The target is the flagellar protein YvyF from Bacillaceae.

Target sequence: MGEVANCPRCNGIFIKGSSVVCPNCKQKEESDFQAVYTFMRKKQNRTAVVAEIVAKTGVSEERIRQFVKQKRLHPSQFPNLDYPCEKCGTSISEGRICKGCREDITRGVAVDERNKALENRKRAAEKERVSRTYYSVEND

Starting minibinder sequence: SNYYEDYFMFSVDILFNEAEDIENPTLEEFLRLFREVFSEFEPPDEYGEYLYEVYREIRENGLDYDDFLRQDEEFQEFMREMVRFMRENQ

Predicted structure:
């Protein structure tokens, strides 16, 4: 059963069926992919950087990175589609930060809990707030 | 999602482009390229043997690559089988 929803791409109202984006946005995404495919399938273009793909196809960098996130363009097949981790600059092909940085955030939470235990033992000060490591909640 | 279809078509493009760098590649030379290109899925060599026959037919008969792959029913059936294989072995 289809229900009325707002398209997450254009905010247009549509009847949500098998797709989460409206038919017009879905069609535009497919057209953009075909333009990128036609360019990238040629041997001389396999190693193109994102800026070159933008210049040659007119498809936005955001859309090309969307195709990488969707695994329609595989970094194993296209070596120069990696982009830098937002925290450390290491080349990655998915997400906003690399696995190492994600693990550092997890380790920071464990350290924070240990610090709270040490603080309680030493000072017994309830009002003191432990310096908090906070998670990044943003992606895309 | 067109995920496996997209991967397959790019992979065939890459394979045939790499094979063109070899003057008259033998089946074993072609299969080595096939295994490398499709290494993520480790498909059986029989799939590569069929692709070698397609590659040879296109080159020996001077066929248009895109027209042949788009129009040839046997190749289209092979593509559907290969995509199914890749989907099931992910």

All structures and outcomes here are computed rather than measured, with each effect judged by comparing predicted interfaces.

The first mutation, F10V in the binder's first helix, scores far below the starting design. Phe10 rests against the target's Phe33, Tyr37, Met40, Arg41, Leu73 and Phe78, a largely hydrophobic patch. Valine is probably too small to cover it, and the variant cannot be placed with confidence. The starting design remains the baseline.

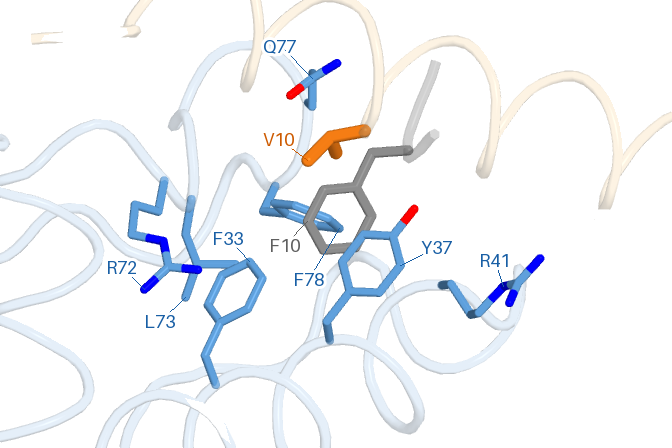
F10V near the target's Tyr37, Leu73 and Phe78, with the old side chain in gray, the new one in orange and target residues in blue. In every panel, a dashed line is a polar contact in that particular model; the description keeps to bonds found in a majority of the models.

D13K, on the same helix, is computed to be strongly unfavorable. The binder's Asp13 hydrogen-bonds to the target's Tyr37 and forms a salt bridge with Arg41. No reliable complex emerges with lysine, plausibly because it puts a positive charge beside that arginine.

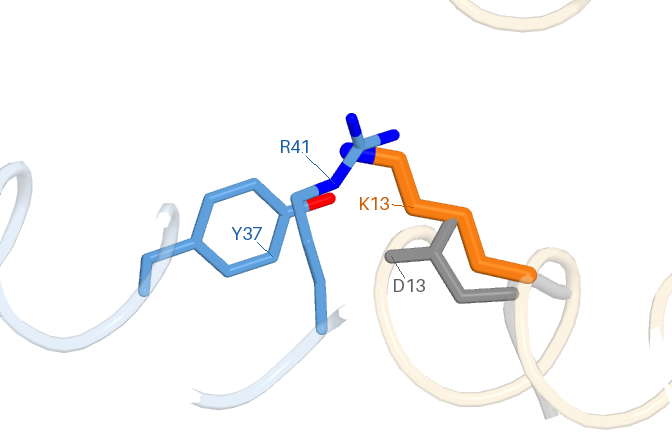
D13K laid onto the earlier design's pose, with the target's Tyr37 and Arg41.

With N17Q, the binder is predicted to bind better. Its Asn17 only leans on the target's Lys43. Glutamine keeps that contact and adds hydrogen bonds to the backbone of Arg41 and to Arg46, suggesting that an extra methylene brings the amide within reach of new partners. This variant becomes the baseline.

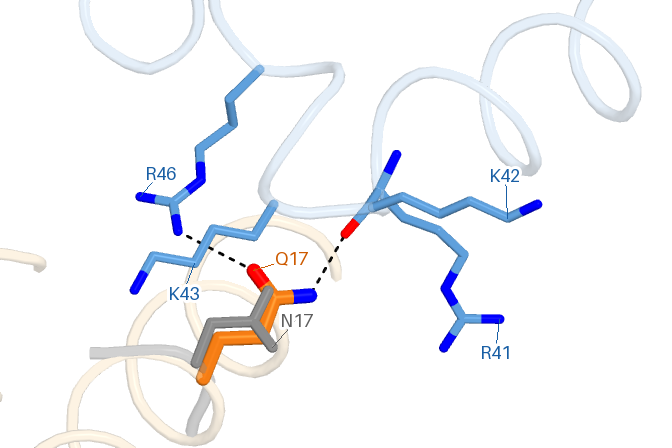
N17Q beside the target's Arg41, Lys43 and Arg46.

S11M scores far below the new baseline. The binder's Ser11 hydrogen-bonds to the target's Gln77, and methionine replaces its hydroxyl with a longer, nonpolar chain. The resulting placement is uncertain, so the lost bond, crowding or both could be responsible.

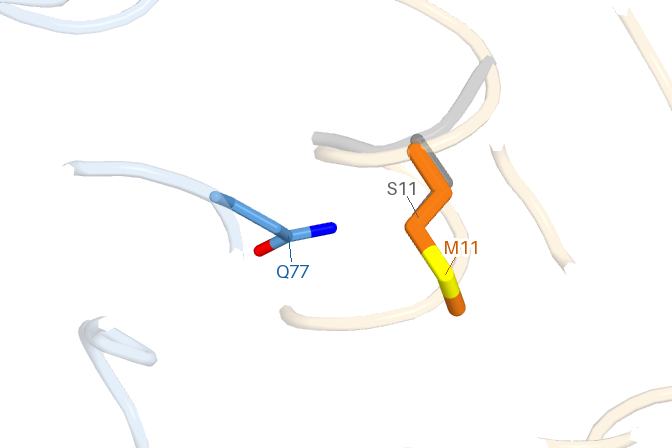
S11M laid onto the earlier design's pose, with the target's Gln77.

F10I is predicted to bind much worse. Isoleucine touches the target's Tyr37, Gln77 and Phe78, but gives up phenylalanine's contacts with Phe33, Met40, Arg41 and Leu73. A compact, branched side chain apparently cannot span the same surface as the ring.

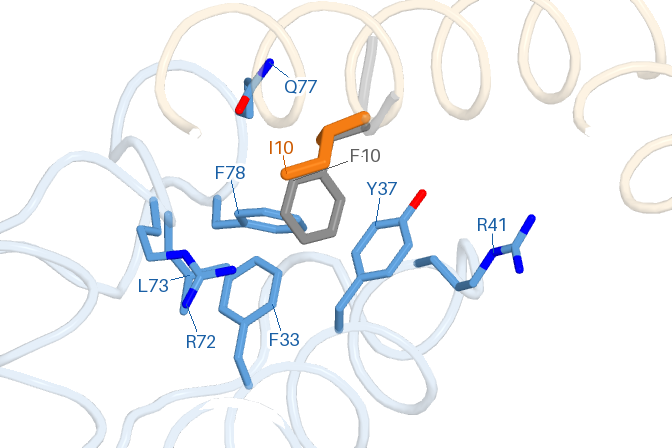
F10I among the target's Tyr37, Leu73, Gln77 and Phe78.

Y50F, in the binder's third helix, scores level with the baseline. Neither tyrosine nor phenylalanine makes a lasting contact with the target here, which likely explains why the hydroxyl matters so little. Tyr50 stays.

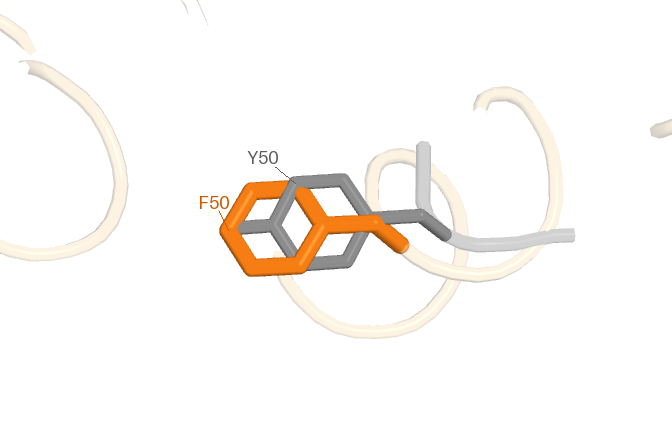
Y50F, with no target residue close enough to be drawn.

F10H is computed to be highly unfavorable. Histidine sits against the target's Tyr37, Gln77 and Phe78 and even hydrogen-bonds to Gln77, but it loses Phe33, Met40, Arg41 and Leu73. Its smaller, more polar ring seems a poor match for this patch, and the new bond does not make up the difference.

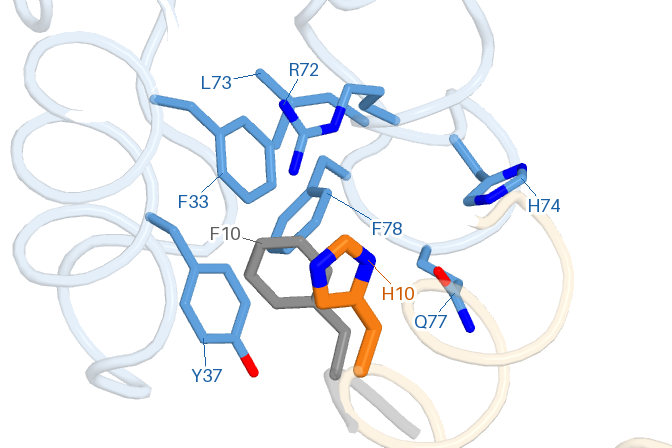
F10H near the target's Tyr37, Gln77 and Phe78.

For Y7F, in the first helix, the computed effect is neutral. Like the binder's Tyr7, phenylalanine lies against the target's His74 and Gln77 and keeps a backbone hydrogen bond with Gln77. The hydroxyl appears to add little in this baseline, and the mutation is not carried forward.

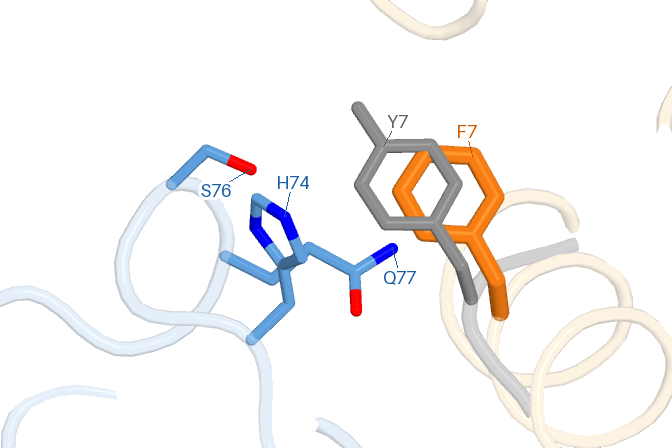
Y7F alongside the target's His74, Ser76 and Gln77.

Q17V scores far below the baseline. The binder's Gln17 touches the target's Lys43 and hydrogen-bonds to Arg46 and the Arg41 backbone. Valine has neither the reach nor the amide for those bonds, a likely reason why no dependable binding mode is found.

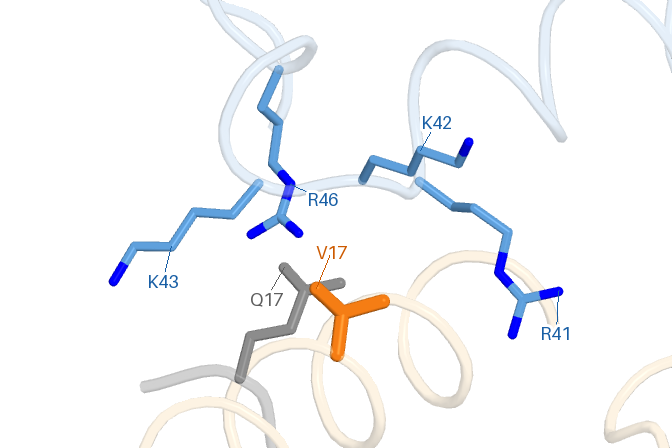
Q17V beside the target's Arg41, Lys43 and Arg46.

Predicted binding is much worse with F10L. Leucine is hydrophobic, but it lacks the broad, flat face that the binder's Phe10 presents to the target around Tyr37, Leu73 and Phe78. The complex can no longer be modelled confidently, suggesting that size and shape matter here along with greasiness.

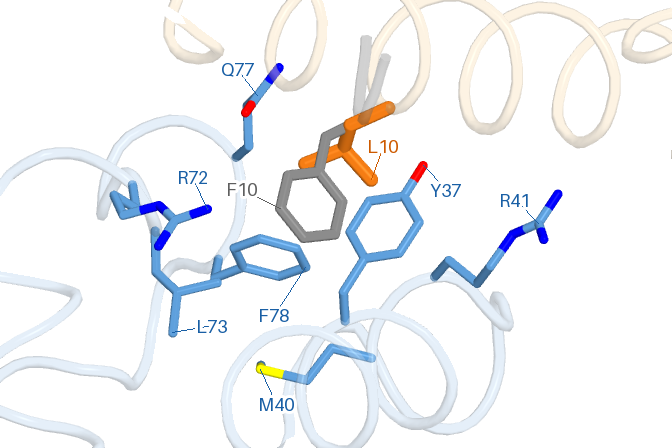
F10L among the target's Tyr37, Met40, Leu73 and Phe78.

E40R, in the binder's second helix, is computed to be favorable. Glu40 only grazes the target's His74 and Ser76, whereas arginine settles against His74. The binder's Tyr7 also gains a hydrogen bond to Ser76. The longer side chain may help close up this edge of the interface, and E40R joins N17Q in the baseline.

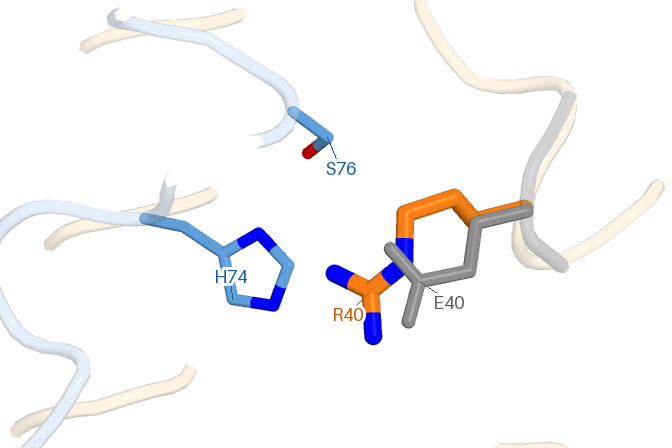
E40R with the target's His74 and Ser76.

I14F, back in the first helix, scores above that baseline. The binder's Ile14 contacts the target's Arg46 and Gln77. Phenylalanine keeps Arg46, leaves Gln77 and reaches Arg41, Lys43 and Phe78, while the binder's Gln17 gains a hydrogen bond to the Lys43 backbone.

Arginine and lysine have long hydrocarbon stems beneath their charged tips, so an aromatic ring can lie comfortably among them, which may explain the gain. The baseline now carries N17Q, E40R and I14F.

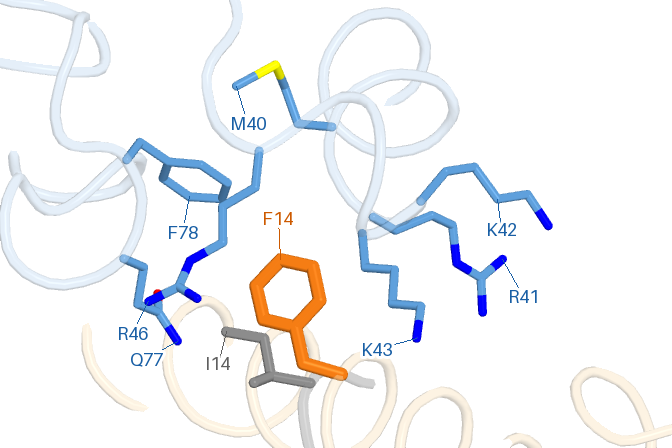
I14F among the target's Arg41, Lys43, Arg46 and Phe78.

The D6H variant is predicted to bind worse. Histidine still touches the target's Phe33 and Arg72, but the salt bridge from the binder's Asp6 to Arg72 is gone. Elsewhere, the binder's Tyr7 loses its bond to Ser76 and its Arg40 stops packing against His74. The negative charge may help steady this whole end of the interface.

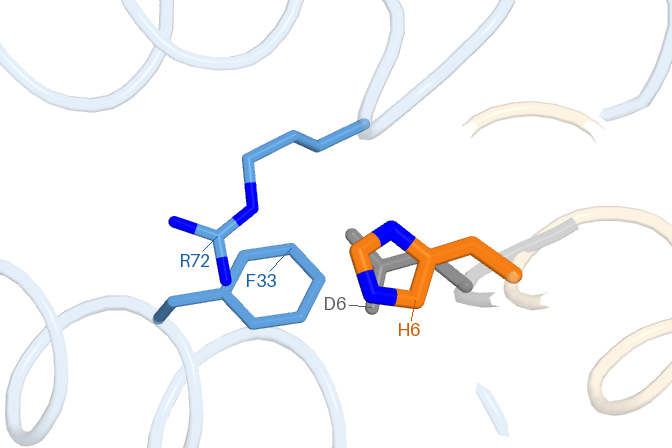
D6H next to the target's Phe33 and Arg72.

D13E is computed to be unfavorable. Glutamate preserves the hydrogen bond to the target's Tyr37 and the salt bridge with Arg41, and adds packing against Tyr37, so local contacts do not explain the drop. Farther away, the binder's Arg40 loses a hydrogen bond it makes to the target's His74 in the current baseline. Perhaps the longer acid shifts the binder a little.

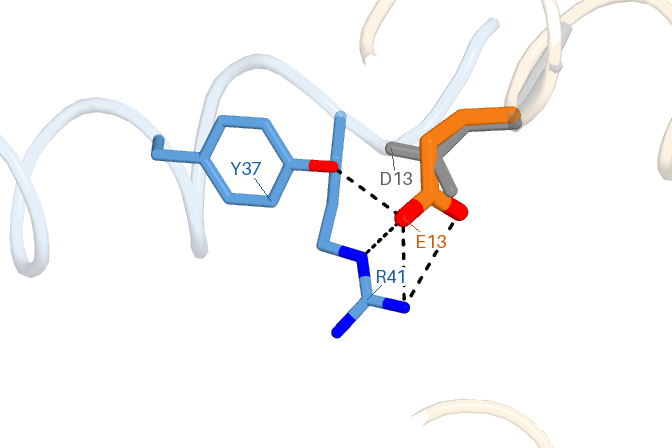
D13E with the target's Tyr37 and Arg41.

F14S falls far below the baseline in score. Serine removes the ring that the binder sets against the target's Arg41, Lys43, Arg46 and Phe78, and the docking becomes uncertain. Since isoleucine supports a complex here and phenylalanine improves on it, the site seems to reward nonpolar bulk.

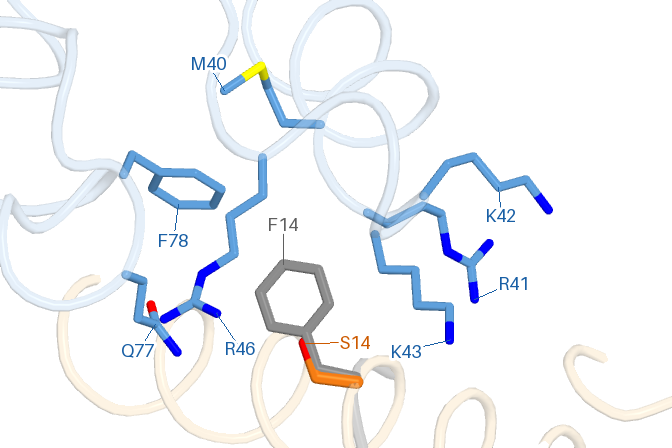
F14S laid onto the earlier design's pose, with the target's Arg41, Lys43, Arg46 and Phe78.

For F10M, the prediction is much worse binding. Methionine keeps the target's Tyr37, Arg41 and Phe78 and picks up Gln77, but misses Met40 and Leu73. The binder's Met9 also parts from Tyr37, and its Arg40 from His74. A slim, flexible chain probably seats the helix less firmly than a rigid ring does.

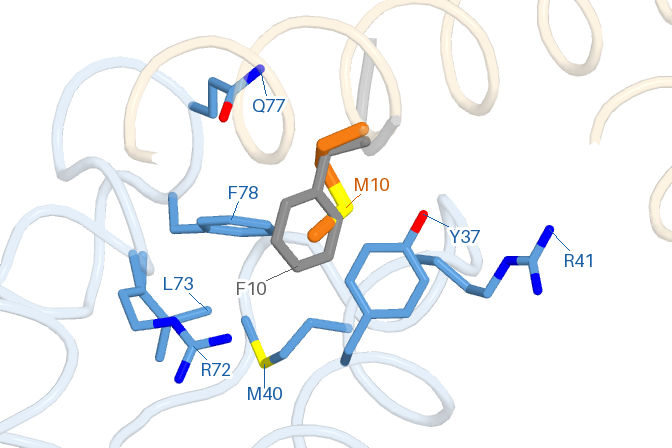
F10M among the target's Tyr37, Met40, Leu73 and Phe78.

F10H, now made in the baseline that includes E40R and I14F, scores far below it. Phe10 here covers the target's Tyr37, Met40, Arg41, Leu73 and Phe78, while the histidine variant has no trustworthy placement. The gains elsewhere apparently cannot compensate for a smaller, polar ring at this position.

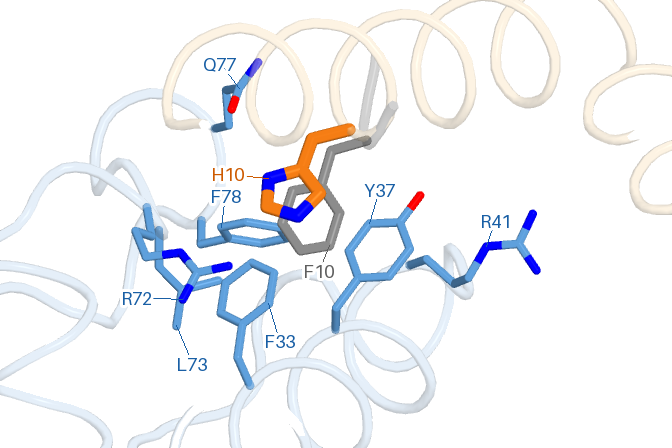
F10H near the target's Tyr37, Arg41, Leu73 and Phe78.

Y7S is computed to be very unfavorable. Serine retains the backbone hydrogen bond with the target's Gln77, but loses tyrosine's packing against His74 and Gln77 and its bond to Ser76. Because Y7F was neutral, the ring looks like the main loss, although that comparison predates the Ser76 bond.

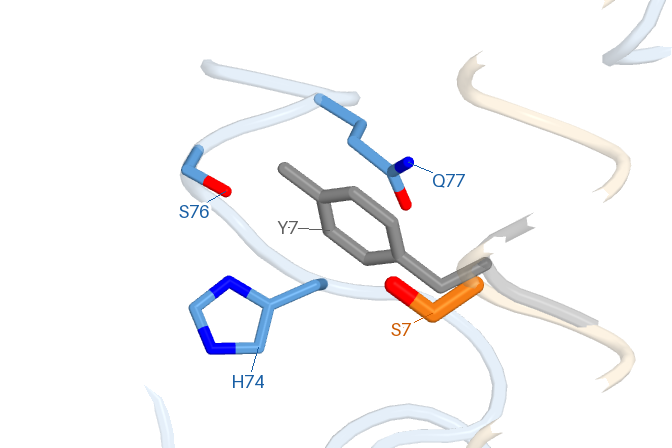
Y7S alongside the target's His74, Ser76 and Gln77.

D13N is predicted to bind far worse. Asparagine is close to aspartate in size but uncharged. The binder adopts a different pose, in which residue 13 has no persistent target contact, leaving behind both Tyr37 and Arg41. Together with the lysine and glutamate variants, this suggests that both negative charge and short length matter.

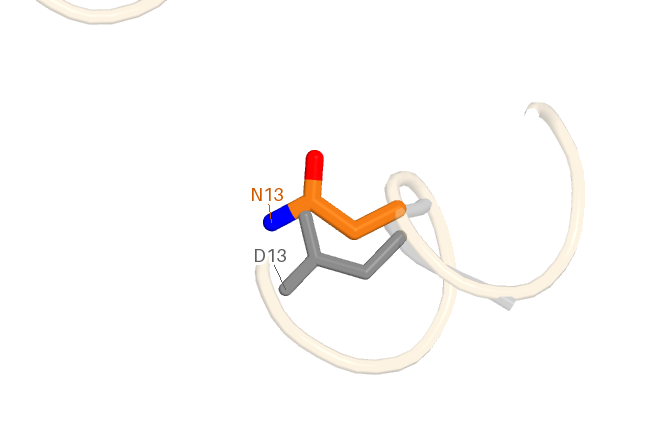
D13N, with the old binder laid onto the new pose and no target residue close enough to be drawn.

The best design overall carries I14F, N17Q and E40R. It scores far above the starting design, and its interface is predicted with confidence.

Final sequence: SNYYEDYFMFSVDFLFQEAEDIENPTLEEFLRLFREVFSRFEPPDEYGEYLYEVYREIRENGLDYDDFLRQDEEFQEFMREMVRFMRENQ

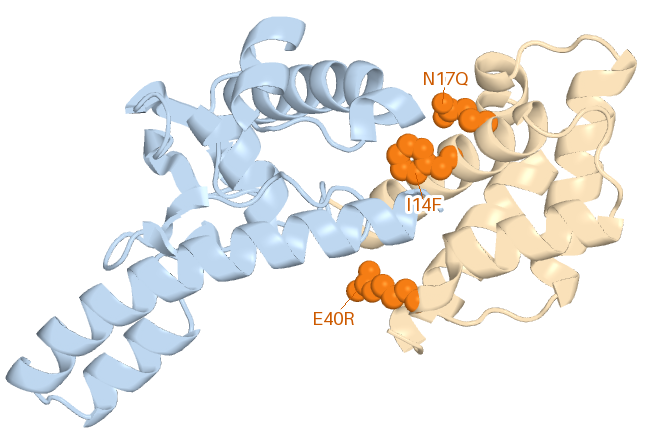
The final complex, with the target in pale blue, the binder in pale orange and side chains that differ from the start as orange spheres.

Against YvyF, the predictions favor a binder helix that combines aromatic rings with well-placed polar groups. Binder position 10 calls for phenylalanine, facing the target's Tyr37, Met40, Leu73 and Phe78. Position 14 does best with another phenylalanine among the target's basic side chains, and position 7 wants a ring against His74 and Gln77.

Around these, the predictions favor aspartate at binder position 6 for the target's Arg72, and at 13 for Tyr37 and Arg41. Serine at 11 pairs with Gln77, glutamine at 17 reaches the target's backbone at Arg41 and Lys43, and arginine at 40 engages His74. The binder's Tyr3, Met9, Glu18, Asp21 and Asp66 also touch the target, but their importance is untested.

The changes they disfavor are aliphatic side chains or histidine at binder position 10, serine in place of the rings at 7 and 14, nonpolar replacements at 11 and 17, removing the charge at 6 or 13, and lengthening the acid at 13.